The target is a nucleotidyltransferase from Sulfolobaceae.

Target sequence: MKFSPSIWIPVLQKFYKSLEIPVVIYGSQIIYVNLGIAFESKDIDLLIYDVYPHTVFVNAYRKAFSEENVRIEVFVKNRETIYHLFTKYGVSIEIFAPPKEESPLTLFADEILFKERDGVSYWTLSLEAYAVIQANRKEGIRDIDVSRFRLIKDQINWDKVITLGRKMNIERVKEFIKLVNSPT

Starting minibinder sequence: MSEVKELRLRAVSVYLKALWREPGKLPKSIVEGFKSLLRKIDEYYGGDEIDEMEEELEELIEMVEELDAQQ

The predicted pose of the binder on its target:
């Protein structure tokens, strides 16, 4: 189910370079792009601002991997559009277009960063914005997110996380900070 | 409230498109201009500043368009 970075990083690199629309790195790949730390992952998470025809992503896949047969599924749930690309490498590419008023790209536009990682240039979010986002998951704080942030906690400006957290539910952010920074 | 929310959505859309043109090539002054504007929008409590912020966005748009003219 989860794939080694040796599998998903080349897939991300090839696909991201083939995109012709604005796309921002999302999910646990934020940590990879910012810090060079890569976890095993089930999928590659990407964030877009506008909804696009699914053919935009089919054409990007064909360009990246020289494949004619592309399996893509499109879901709309709670006003969020999600594109799910199945790759021949097993790892899936998930592209999220949340409602603009709730989008991380609206809330954290000034936290969008340009980063070069392993010879590829990416647009991504700051680690601090990502912490706020994961603290505010509707399903609650995940143990995996706490574990990941514990590994990198010395790289996080926690005062900035508090400041950014006021854009969302600050009490959830305070709880997340406590979980990540508490003695084990 | 609705008016400033729409201004923010528009500013974000323009900013993302400008960033994507060529990675790293957007002049620092334009990037800082967008970030400054976005902070002003976030700190808006009311009043007549919306017209000034809209004008500021139009100036940033013109600066980006002038980069295209240098091609």
């Amino acid at each position: 189910m989860k794939f080694s970075p040796s599998i998903w990083i080349p897939v991300l690199q090839k696909f991201y370079k083939s995109l012709e629309i604005p796309v921002v790195i999302y999910g646990s790949q934020i940590i990879y792009v910012n810090l060079g730390i890569a976890f095993e992952s089930k999928d590659i998470d990407l964030l877009i601002y506008d909804v696009y025809p699914h053919t935009v992503f089919v054409n990007a896949y064909r360009k990246a991997f020289s494949e004619e047969n592309v399996r893509i599924e499109v879901f709309v749930k709670n006003r969020e559009t999600i594109y799910h690309l199945f790759t021949k490498y097993g790892v899936s590419i998930e592209i999220f277009a949340p409602p603009k008023e709730e989008s991380p790209l609206t809330l954290f536009a000034d936290e969008i960063l340009f980063k070069e990682r392993d010879g590829v240039s990416y647009w991504t979010l700051s680690l601090e914005a990502y912490a706020v986002i994961q603290a505010n998951r509707k399903e609650g704080i995940r143990d995996i997110d706490v574990s990941r942030f514990r590994l990198i906690k010395d790289q996080i400006n926690w005062d900035k996380v508090i400041t950014l957290g006021r854009k969302m539910n600050i009490e959830r952010v305070k709880e997340f900070i406590k979980l990540v920074n508490s003695p084990t | 409230m609705s008016e400033v929310k729409e201004l923010r959505l528009r500013a974000v859309s323009v900013y993302l498109k400008a960033l994507w043109r060529e990675p790293g090539k957007l002049p620092k002054s334009i990037v800082e201009g967008f970030k400054s504007l976005l902070r002003k929008i976030d700190e808006y409590y009311g009043g007549d500043e919306i017209d000034e912020m809209e004008e500021e966005l139009e100036e940033l748009i013109e600066m980006v368009e002038e980069l295209d003219a240098q091609q």

All structures and outcomes here are computational predictions, and no binding has been measured.

## Candidate 1

The binder is mutated from V to I at position 12 and S to V at position 13, in its first helix. Both original residues rest against target Y49, and V12 also meets target T106. Predicted affinity is much lower, and no reliable complex emerges. Larger side chains may crowd Y49.

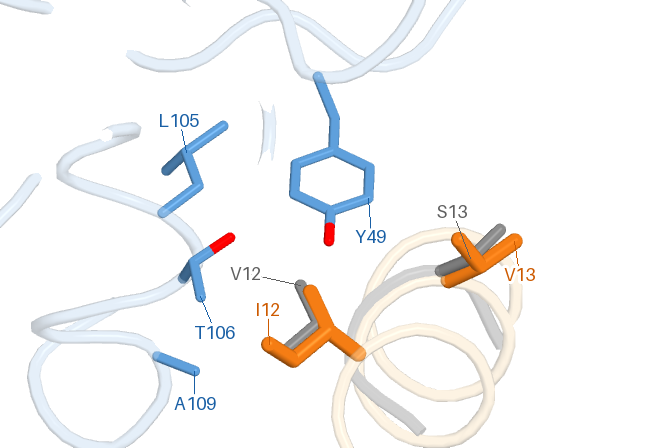
V to I at position 12 and S to V at position 13 near target Y49 and T106, with old side chains gray, new ones orange and target residues blue. Each close-up shows one of several predicted models, with close polar atoms joined by dashes; a bond that most other predictions lack is treated as absent in the text.

## Candidate 2

K to H at position 17 replaces a residue that grazes target P22, while P to R at position 23 replaces a loop residue lying against target F114. Predicted affinity is higher, making this the incumbent. H17 sits against P22, whereas R23 only brushes target L19 and F114, and binder D42 loses its salt bridge to target K167. The histidine ring may suit proline better than flexible lysine does, though neither mutation is tested alone.

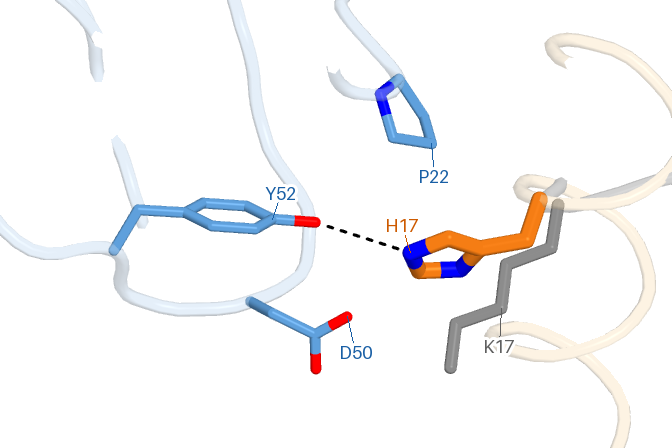
K to H at position 17, near target P22, D50 and Y52.

## Candidate 3

S to G at position 13 removes a side chain touching target Y49, and D to K at position 42 reverses a second-helix charge near target K167. The result is much lower predicted affinity, without a dependable binding mode. Glycine may loosen the helix, and lysine may repel K167.

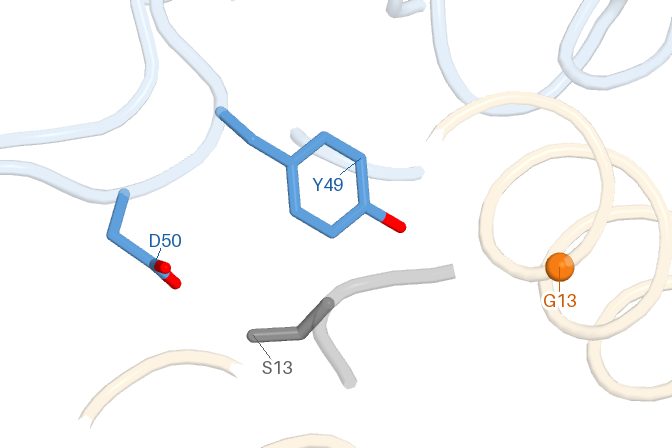
S to G at position 13, overlaid on the incumbent's pose near target Y49 and D50.

## Candidate 4

W to D at position 20 accompanies L to Y at position 38. Binder W20 covers target Y16, L19 through V23, and W123, while L38 skims target A109 and D110. Predicted affinity is far lower, and the binder's placement becomes uncertain. A small charged residue probably suits the largely nonpolar patch under W20 poorly.

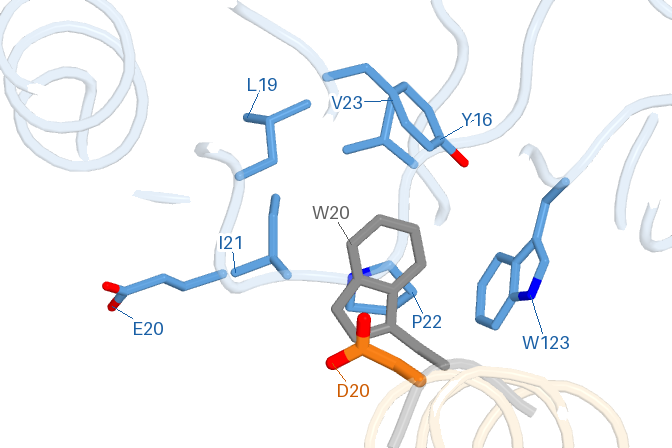
W to D at position 20, near target Y16, P22 and W123.

## Candidate 5

V to K at position 12 and H to V at position 17 alter the binder's contacts with target Y49 and T106, and with target P22, respectively. This pair has much lower predicted affinity and no trustworthy pose. Lysine may be too long and polar for valine's site.

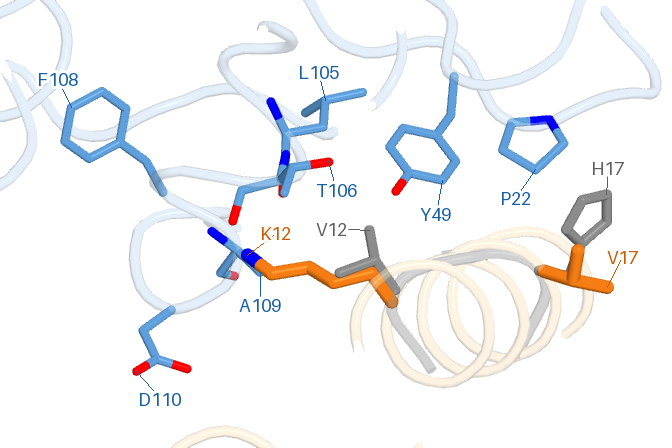
V to K at position 12 and H to V at position 17, overlaid on the incumbent's pose near target P22, Y49 and T106.

## Candidate 6

The binder's loop takes R to T at position 23 and G to W at position 24. Both old residues lightly touch target F114, with R23 also near target L19 and G24 near target W123. Predicted affinity is far lower. Neither replacement holds a lasting contact, and the loop may depend on glycine's backbone freedom.

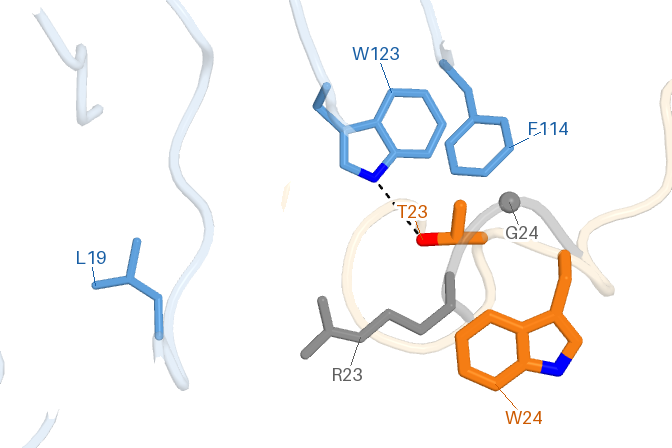
R to T at position 23 and G to W at position 24, near target L19, F114 and W123.

## Candidate 7

D to S at position 42 changes a residue just reaching target K167, and Y to D at position 45 changes a loop residue with no persistent target contact. With higher predicted affinity, this candidate becomes the incumbent. Neither new residue engages the target. Binder R8 is no longer close to the like-charged K167, but the contacts offer no direct explanation.

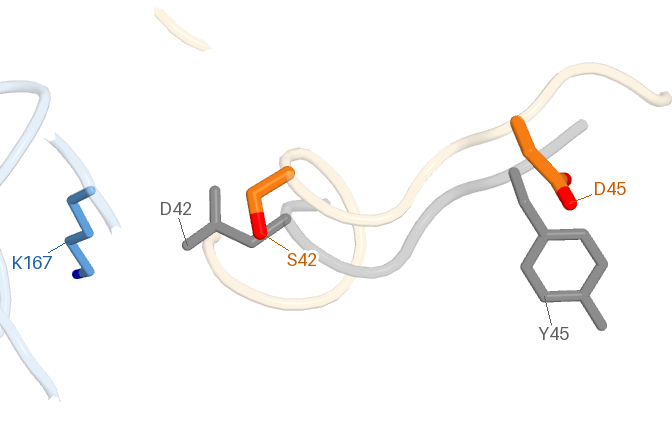
D to S at position 42 and Y to D at position 45, with target K167.

## Candidate 8

V to A at position 4 affects a residue without a regular partner, while L to K at position 19 affects one lying on target W123. Predicted affinity is much lower. A4 remains unengaged, and K19 keeps the W123 contact and hydrogen-bonds to the backbone of target I112. Binder L9 gains a backbone hydrogen bond to target Y49, but R8 again approaches target K167. These mixed changes leave the loss unexplained.

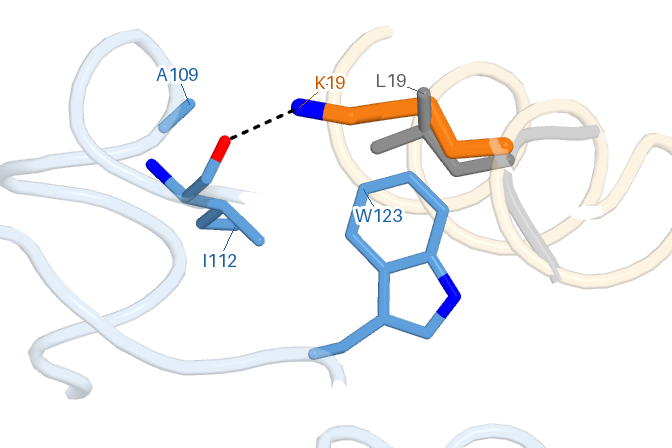
L to K at position 19, near target A109, I112 and W123.

## Candidate 9

W to F at position 20 shrinks the ring covering the target patch around Y16, P22 and W123. R to I at position 23 replaces a marginal contact with target L19, F114 and W123. Together they give far lower predicted affinity. The binder docks differently, with F20 against F114 and W123 and I23 disengaged, suggesting that this pair cannot hold the original orientation.

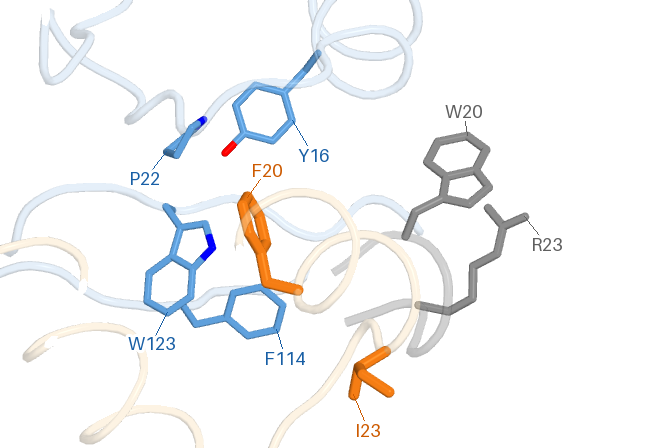
W to F at position 20 and R to I at position 23 near target F114 and W123, with the old binder overlaid on the new pose.

## Candidate 10

S to P at position 13 and L to Y at position 19 replace the partners of target Y49 and W123, respectively. Predicted affinity is much lower, with no convincing complex. Proline, lacking a backbone amide hydrogen, plausibly disrupts the first helix.

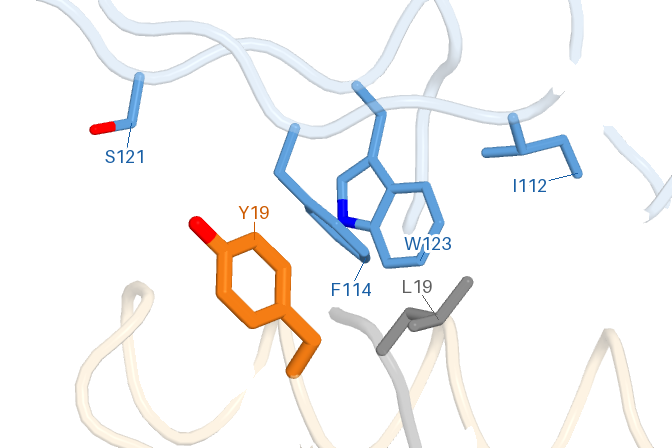
L to Y at position 19, near target I112, F114 and W123.

## Candidate 11

Two binder leucines become aromatic: L to W at position 19, against target W123, and L to Y at position 38, at the edge of target A109. Far lower predicted affinity follows, and the pose is unresolved. Either ring may exceed the available space.

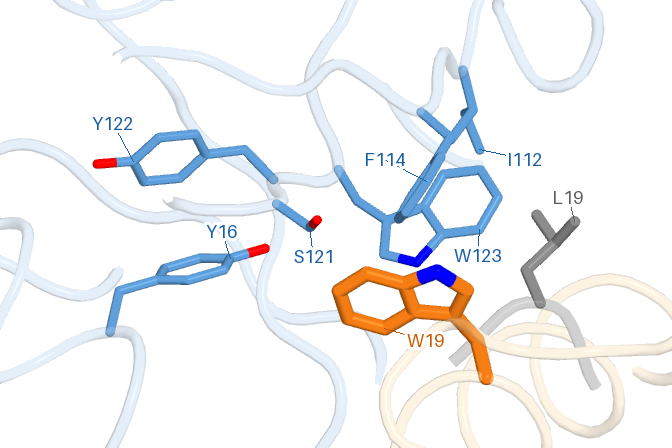
L to W at position 19, near target I112, F114 and W123.

## Candidate 12

This candidate combines V to Q at position 12, H to L at position 17 and L to I at position 38. On the target, V12 meets Y49 and T106, H17 meets P22, and L38 grazes A109. Predicted affinity is much lower. Q12 contacts Y49 and hydrogen-bonds to the backbone of target L105, while the other two positions keep their partners. Binder R39 gains a salt bridge to target D110, but R8 stops packing against T106. Burying a polar amide may cost more than the new bonds return.

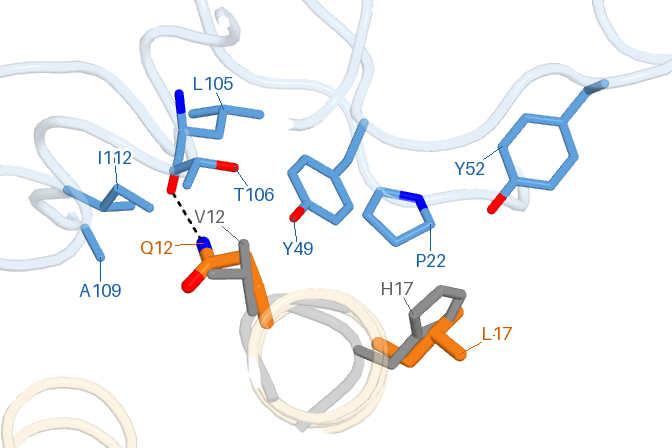
V to Q at position 12 and H to L at position 17, near target P22, Y49 and L105.

## Candidate 13

L to A at position 16 shortens a side chain nestled among target Y49, L105 and I112. W to Y at position 20 changes the ring over the target's P22 and W123 patch. Predicted affinity is far lower, and docking is unreliable. Alanine probably leaves a hydrophobic gap, though tyrosine may also contribute.

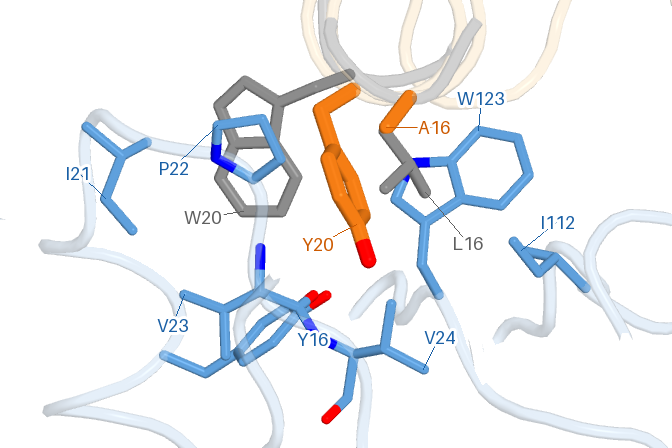
L to A at position 16 and W to Y at position 20, overlaid on the incumbent's pose near target P22, I112 and W123.

## Candidate 14

H to Y at position 17 and W to L at position 20 alter two neighbours of target P22, while K to N at position 35 alters a second-helix contact with target D110. The combination has much lower predicted affinity and no settled placement. Leucine may cover too little of the surface that tryptophan occupied.

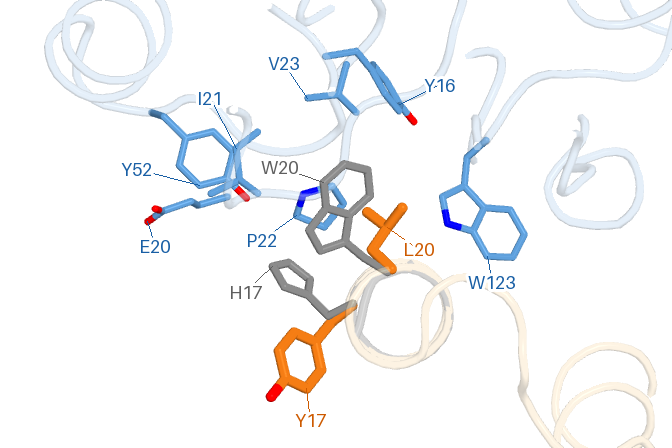
H to Y at position 17 and W to L at position 20, overlaid on the incumbent's pose near target P22, Y52 and W123.

## Candidate 15

The mutations are L to K at position 19, W to F at position 20 and S to D at position 42. Binder L19 touches target W123, W20 spans the target patch from Y16 to W123, and S42 has no stable partner. Predicted affinity is higher, and this candidate replaces the incumbent.

K19 lies along target I112 and W123 and hydrogen-bonds to the I112 backbone. F20 fits against target P22, V24 and W123, and D42 restores the salt bridge to target K167, possibly offsetting binder R8's renewed approach to that lysine. Binder Y15 gains a hydrogen bond to target D110 and binder L16 reaches target A109, although H17 leaves P22 and R8 loses its packing against target T106. Because K19 and F20 each appear in a much poorer candidate, their value seems to depend on accompanying residues.

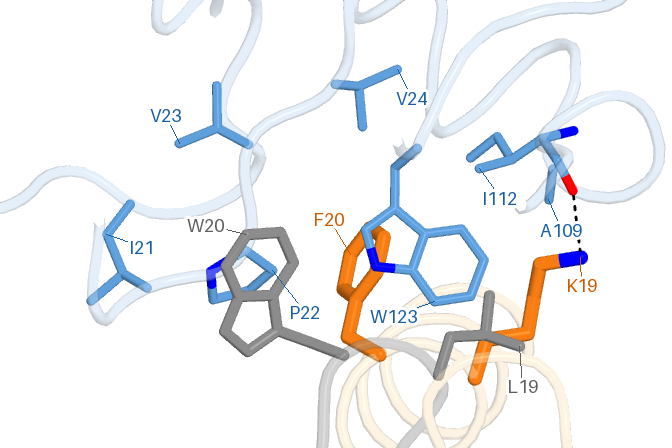
L to K at position 19 and W to F at position 20, near target P22, V24, I112 and W123.

## Candidate 16

L to Y at position 16 joins H to V at position 17 and K to H at position 35. In the incumbent, L16 contacts target Y49, L105, A109 and I112, H17 touches Y49 and hydrogen-bonds to target D50, and K35 meets target D110. Predicted affinity is much lower, with no credible pose. Tyrosine may overfill the leucine site, and valine cannot supply histidine's hydrogen bond.

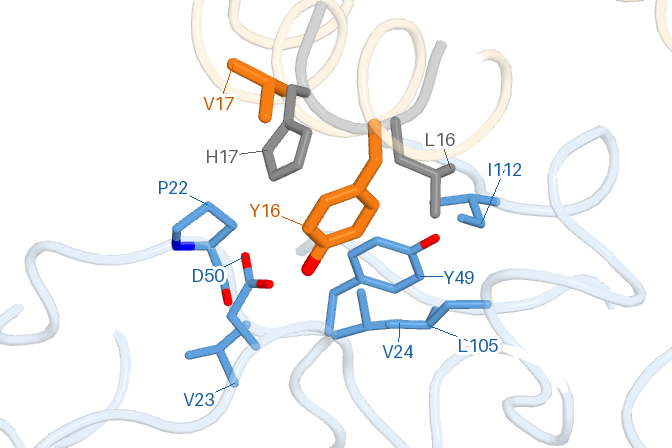
L to Y at position 16 and H to V at position 17, near target Y49, D50, L105 and I112.

## Candidate 17

L to Y at position 9, L to A at position 16 and L to Y at position 38 replace three binder leucines. The first rests on target K100 and E101, the second fills the site around target L105, and the third skirts target A109 and D110. The candidate shows far lower predicted affinity and an uncertain binding mode. Lost packing at position 16 is a likely contributor, but the tyrosines' effects cannot be separated from it.

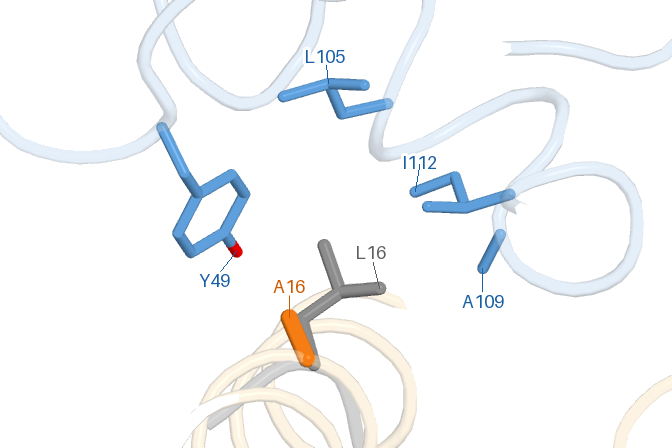
L to A at position 16, overlaid on the incumbent's pose near target Y49, L105, A109 and I112.

## What the predictions favor

Candidate 15 is the best overall, with much higher predicted affinity than the starting design. It carries H17, K19, F20, R23 and D45, with the original D42 restored.

Final sequence: MSEVKELRLRAVSVYLHAKFRERGKLPKSIVEGFKSLLRKIDEYDGGDEIDEMEEELEELIEMVEELDAQQ

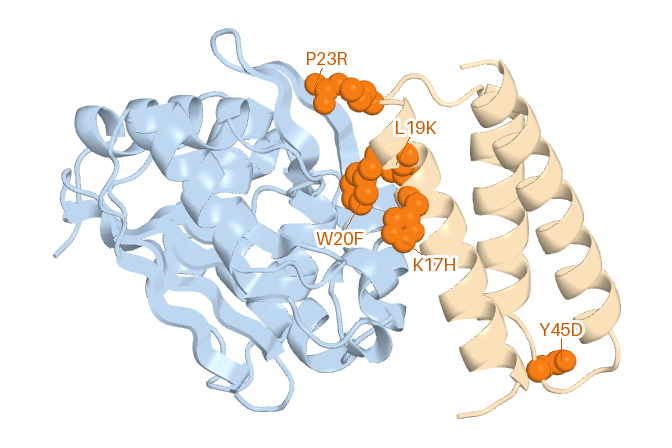
The final complex, with the target pale blue, the binder pale orange and side chains that differ from the start as orange spheres.

The predictions favor an interface carried by the binder's first helix. Compact V12, small S13 and aliphatic L16 fit the target surface formed by Y49, L105, T106, A109 and I112. Position 20 suits a hydrophobic aromatic ring against target P22 and W123: tryptophan, or phenylalanine when accompanied by K19 and D42. Polar contacts surround this core, pairing binder R8 and K19 with the backbones of target T106 and I112, Y15 with target D110, H17 with target D50, and D42 with target K167.

The predictions disfavor candidates with larger or polar residues at binder position 12, helix breakers at 13, alanine or tyrosine at 16, aromatics at 19, 24 or 38, or nonaromatic residues at 20. These trends all come from combined mutations, so each is an inference, and extra hydrogen bonds alone do not ensure higher predicted affinity.